The target was a PAS domain-containing protein from Euzebyales, possibly just one domain of it.

Target sequence: MRSPRRGVGPRPLSLHERKMMSGASRPDGGGTAVVIVDRRWKVTHVSPRFTELLGWPPELVSGRSLADLAHPDDQGGFQAALHELDLLGFASLDCRVCHHTGGWWRLAGTMTGHQQLMTLLCEVQPQD

Starting nanobody (VHH), numbered sequentially along the chain: QVQLVESGGGLVQAGGSLRLACIASGRTLRISAMAWFRQAPGKEREFVAAINRITGSTYYGESVKGRFTISRDNAKNTVYLQMNRLKPEDTAVYFCAAGDSFSGDVTSPSEYDFWGQGTQVTVSS

Co-folded model of the target and the binder:
């Protein structure tokens, strides 16, 4: 039995098929996202998966503090992550963030810093 | 830019209630924080309450905690301050303020870029 090879076939994939293979619509409800913020937590960049999972168009989240989207009980983790990053060169962040249309989603991952920017590589998934 | 217009002030007897409203207009999409401050004659401006427009989280000054409630109606770009069990020391001009972040020191006037003209609240004994 022949195994199909990705991207090798008699015709090119449709736009819809390429979008599905990129992971734009995942059935498990969660995924991996990248967020880039400055030292005041202001978002400078979000990966497309962040927008797909949390519903925030980039233009509505850019320049906002990531902490402004976070559950009030999770605010202490933001200060702790900055201190940890300064001490160790990396940090963890595990918080609930508000979906654009409402509800809480878990955002958990590892932060690293370079100069004035911090990169968060995180798993994002629905809460409950 | 952003314009803020307060309403609902007036004269009320001690123990009474008032509800202030602040309507925001203009380029409001990036406003995350809205707050109320008050200033009595001869006193420094005092923080009253703040709300995160995104999450609904609130923060209150100690002198008003338990008596005042800040709330929002994002569809109307409006923030309310429900003031109950009013005391003569609540007499002040109440100002609405708006800023682009709720994560800073929400009690500091310097965190807010836009301000209303204020509305007078007078509580008689």

All structures and binding effects described here came from computation, not from measurement.

Round 1 applied I31D/I54Q to the starting nanobody, which served as the template. I31, in CDR1, only grazed the target's R64, while I54, in CDR2, lay against the target's W56, R64, D68 and L69. For the I31D/I54Q variant, the interface was predicted to be far weaker. No reliable bound arrangement emerged, and the template stayed. A polar glutamine may be a poor match for the greasy surface of W56 and L69, but the aspartate could also have contributed.

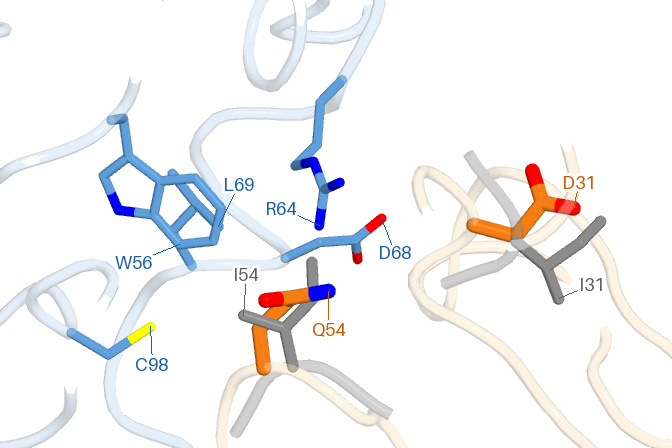
I54Q and I31D are shown with target residues W56, R64, D68, L69 and C98, with old side chains gray, new ones orange and the target's residues blue. Here and below, any dashes link polar atoms that lie close in one sampled model; some don't hold up in repeat predictions, and the text doesn't count them.

Round 2 tried D100L/F102L in CDR3. D100 formed a salt bridge with the target's K42, and F102 hydrogen-bonded through its backbone to the target's D68. The computed verdict on D100L/F102L was reduced binding. The variant could not be placed with confidence and was dropped. Leucine cannot pair with a lysine's charge, which offers one explanation, though neither substitution was tested alone.

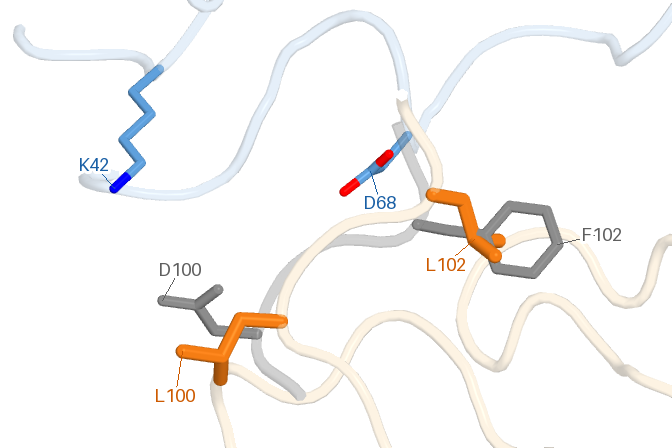
D100L and F102L are shown with the target's K42 and D68.

Round 3 made the single substitution S32K in CDR1, where the serine hydrogen-bonded to R64 on a target loop. As a result of S32K, a great deal of predicted affinity was lost. There was no trustworthy pose, and the template was kept. Lysine probably hurt by replacing a small hydroxyl, able to accept a hydrogen bond from arginine, with a long side chain carrying the same charge as that arginine.

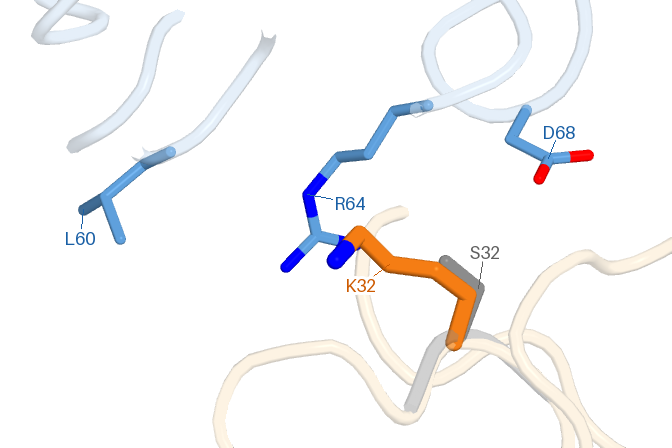
The S32K variant is laid onto the template's pose, beside the target's L60, R64 and D68.

Round 4 combined I54F/F102Y. I54 nestled among the target's W56, R64, D68 and L69, and F102 offered its backbone to D68. The modelled effect of I54F/F102Y on binding, judged against the template, was a reduction. The pair gave no dependable complex and was set aside. Phenylalanine is hydrophobic like isoleucine, but its rigid ring may have been too large for the space. The hydroxyl added at 102 could not be ruled out as a cause.

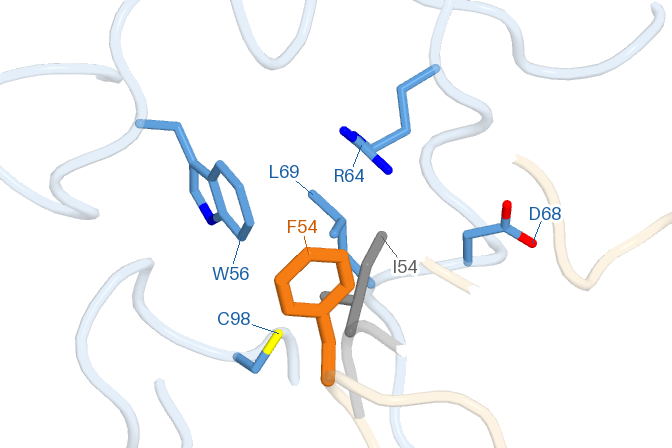
I54F is shown among the target's W56, R64, D68, L69 and C98.

Round 5 tested F102V, at the residue whose backbone bonded to the target's D68. The prediction for F102V on the target was a probable wash. V102 kept the backbone bond and also rested against D68, while the binder's neighboring S103 lost its side-chain bond to that aspartate. The aromatic ring thus seemed dispensable, as might be expected where the main chain makes the contact. The template did not change.

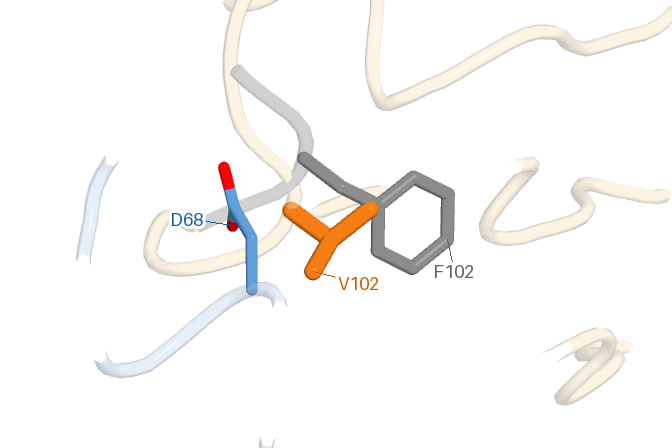
F102V is shown next to the target's D68.

Round 6 introduced I54L, exchanging the isoleucine that touched the target's W56, R64, D68 and L69 for its isomer. The I54L variant was predicted to bind about as well as the template. L54 still met R64, D68 and L69, though no longer W56. An aliphatic side chain of this size apparently sufficed, even with its branch point moved. With nothing gained, isoleucine stayed.

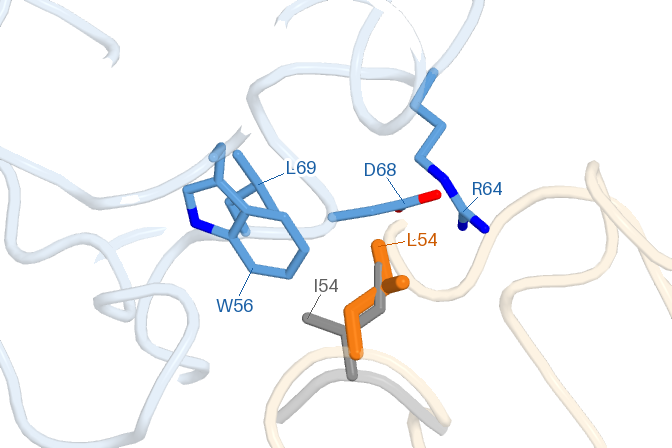
I54L is shown with the target's W56, R64, D68 and L69.

Round 7 paired T55L/D100M. T55, in CDR2, sat against the target's L69 and W104, and D100 held the salt bridge to the target's K42. The predicted verdict on T55L/D100M was sharply reduced binding. No convincing pose was found, and neither substitution was kept. Leucine might seem suited to such hydrophobic neighbors, but it is bulkier than threonine and may have crowded them. Methionine also removed the charge at 100, so the cause remained ambiguous.

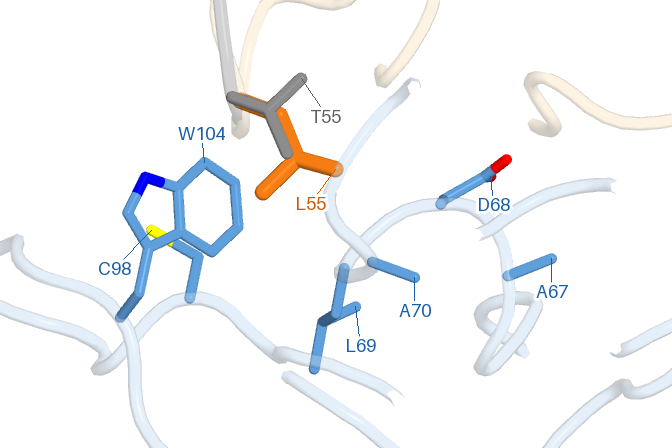
T55L is laid onto the template's pose, with the target's A67, D68, L69, A70, C98 and W104.

Round 8 examined S103H in CDR3. The serine used both its backbone and its hydroxyl to hydrogen-bond with D68, which lies in a target helix. With S103H, predicted affinity toward the target was lost. The variant's position on the target was uncertain, so the template stood. The imidazole may have been unable to reproduce the serine's short-range bonding or find a substitute partner, though there were no reliable contacts to confirm this.

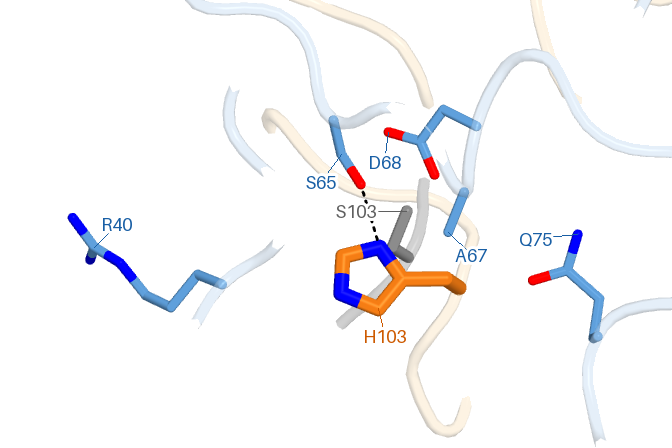
S103H is shown with the target's R40, S65, A67, D68 and Q75.

Round 9 brought together S57I/S103N. S57, in CDR2, leaned on the target's P72, and S103 was hydrogen-bonded to the target's D68. The computed effect of S57I/S103N on binding was a large reduction. No well-defined complex resulted, and the pair was discarded. A branched isoleucine could have crowded the proline, or asparagine could have upset the bonding around D68; the round did not separate these possibilities.

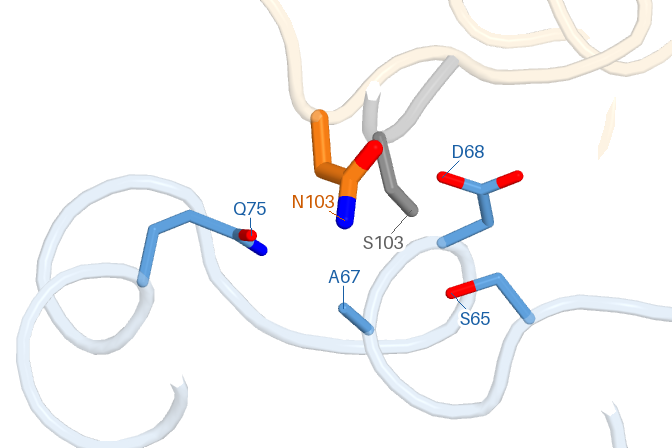
S103N is shown with the target's S65, A67, D68 and Q75.

Round 10 tried I54Q/T55E. Between them, these adjacent CDR2 residues covered the target's W56, L69 and W104, with I54 also touching R64 and D68. The forecast for I54Q/T55E on the target was a probable severe impairment. The variant had no credible pose and was not carried forward. Burying an amide and a carboxylate against a largely hydrophobic patch would mean stripping away their water with little in return, which plausibly explained the result.

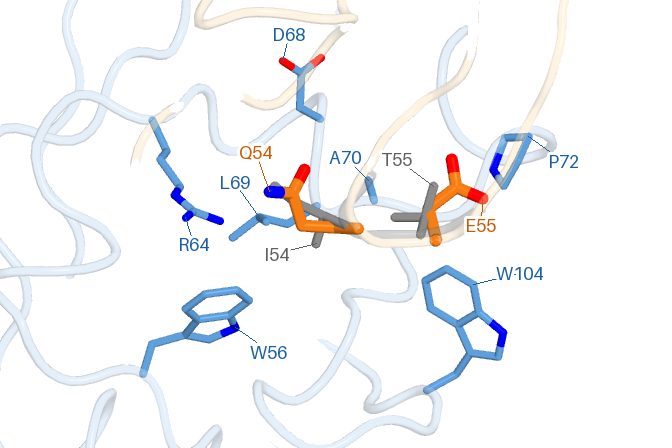
T55E and I54Q are shown with the target's W56, R64, D68, L69, A70, P72 and W104.

Round 11 replaced two serines with S32I/S103D. S32 hydrogen-bonded to the target's R64, and S103 to its D68. For the S32I/S103D variant, modelled binding was much worse. No bound pose could be trusted, and the template remained. Either substitution could have been responsible: isoleucine has no hydroxyl to offer R64, and aspartate would bring a negative charge close to that of D68.

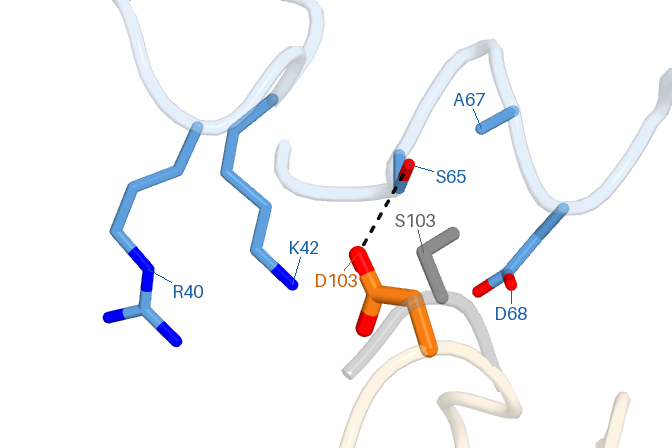
S103D is shown with the target's R40, K42, S65, A67 and D68.

Round 12 tested I31P, at the CDR1 residue that merely brushed the target's R64. The computed verdict on I31P was essentially unchanged binding. P31 made no lasting contact with the target. The backbone bond to R64 passed from the binder's L29 to its R30, and S103 lost part of its hydrogen bonding to D68. Position 31 seemed peripheral, with the loop able to adjust around a proline, but the substitution was not adopted.

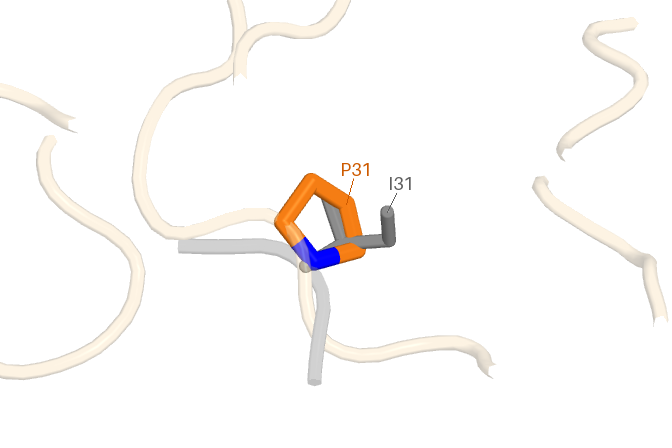
I31P is shown with no target residue near enough to be drawn.

Round 13 made the substitution S32T, at the serine that hydrogen-bonded to the target's R64. As a result of S32T, predicted affinity toward the target was gained. T32 preserved that bond and also pressed against the target's D68. Threonine keeps a hydroxyl and adds a methyl group, so it probably filled a little more space without sacrificing the polar contact, which neither lysine nor isoleucine could have made in the same way. This variant became the template.

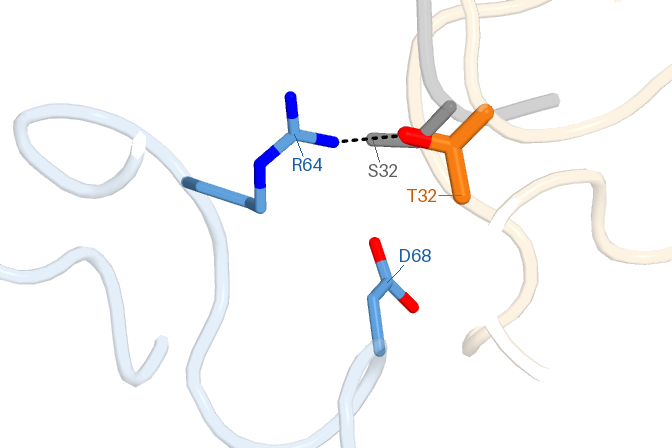
S32T is shown with the target's R64 and D68.

Round 14 added S103Y to the T32 template, in which S103 bonded to the target's D68 through both backbone and side chain. The predicted effect of S103Y on binding, judged against that template, was an improvement. Y103 retained the backbone bond to D68 and gained one to the target's R40. It also lay against R40, W41 and A67 and hydrogen-bonded to Q79. Tyrosine apparently reached a surface that serine could not, and the shorter histidine may have been unable to span the distance to Q79. The template now carried S32T/S103Y.

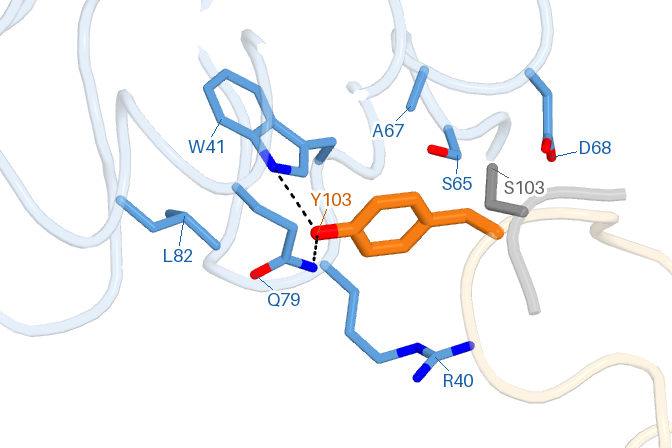
S103Y is shown with the target's R40, W41, S65, A67, D68, Q79 and L82.

Round 15 tried Y103F, removing only the hydroxyl from the tyrosine that contacted the target's R40, W41, A67, D68 and Q79. The prediction for Y103F on the target was a probable impairment. F103 still touched W41 and A67 and kept the backbone bond to D68, but the contacts with Q79 and R40 disappeared. This suggested that the hydroxyl mattered, perhaps both for its own hydrogen bond and for holding the ring in place. Tyrosine was retained.

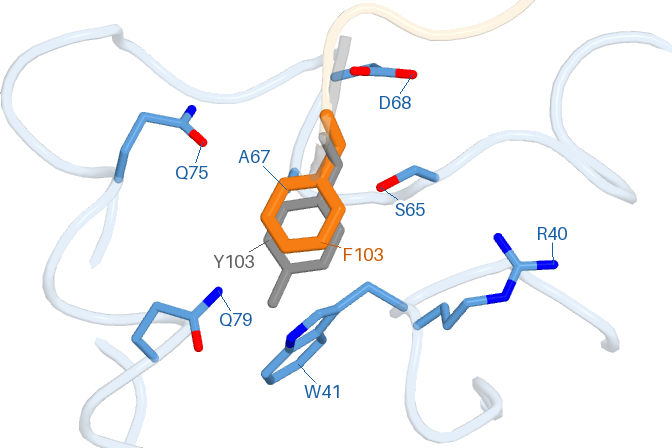
Y103F is shown with the target's R40, W41, S65, A67, D68, Q75 and Q79.

Round 16 combined S57G/D100Y. S57 rested on the target's P72, while D100, in this template, no longer showed its salt bridge to K42 and only skimmed D68. The S57G/D100Y variant was predicted to bind better. G57 made just glancing contact with P72, and Y100 likewise with D68, so the contacts did not explain the gain, and neither substitution could be credited alone. Both were carried forward.

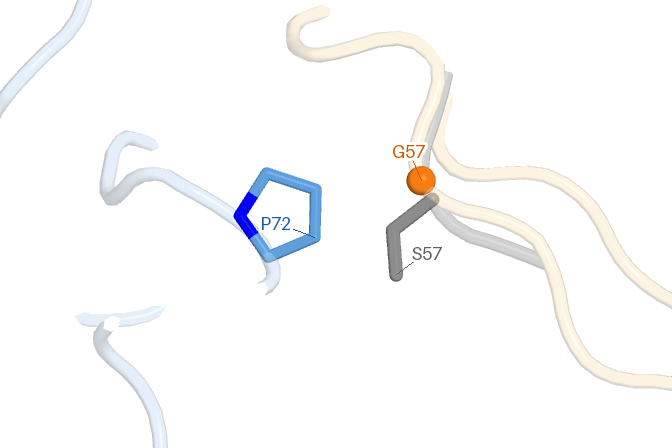
S57G is shown beside the target's P72.

The best design overall was S32T/S57G/D100Y/S103Y, which had a confidently modelled interface and was predicted to bind far better than the starting nanobody.

Its sequence was: QVQLVESGGGLVQAGGSLRLACIASGRTLRITAMAWFRQAPGKEREFVAAINRITGGTYYGESVKGRFTISRDNAKNTVYLQMNRLKPEDTAVYFCAAGYSFYGDVTSPSEYDFWGQGTQVTVSS

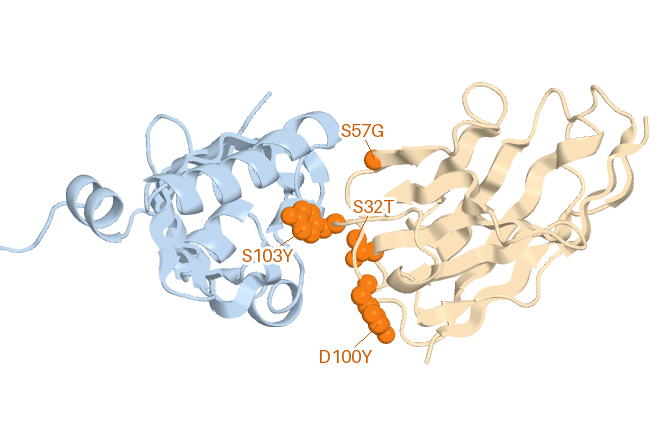
The whole final complex is shown with the target pale blue, the binder pale orange and the side chains that differ from the start as orange spheres.

The predictions favored a binder organized around the target's D68, which in the best design was hydrogen-bonded by the binder's N52 and S101 and by the backbones of F102 and Y103. At 103 they favored tyrosine, with a ring to cover the target's R40, W41 and A67 and a hydroxyl to reach Q79. At 32 they favored a small hydroxyl-bearing side chain, preferably threonine, to engage the target's R64, which the backbone of the binder's L29 also bonded. The target's hydrophobic patch of W56, L69, C98 and W104 was best served by a medium aliphatic residue at 54, isoleucine or leucine, with the compact T55 beside it.

Positions 31 and 102 tolerated proline and valine, respectively. Glycine at 57 and tyrosine at 100 were supported only as a pair, and the best design did without the salt bridge to K42. The predictions argued directly against lysine at 32 and against histidine or phenylalanine at 103. Less firmly, because the evidence came from paired substitutions, they discouraged polar or bulkier replacements at 54 and 55, isoleucine at 32 or 57, and asparagine or aspartate at 103.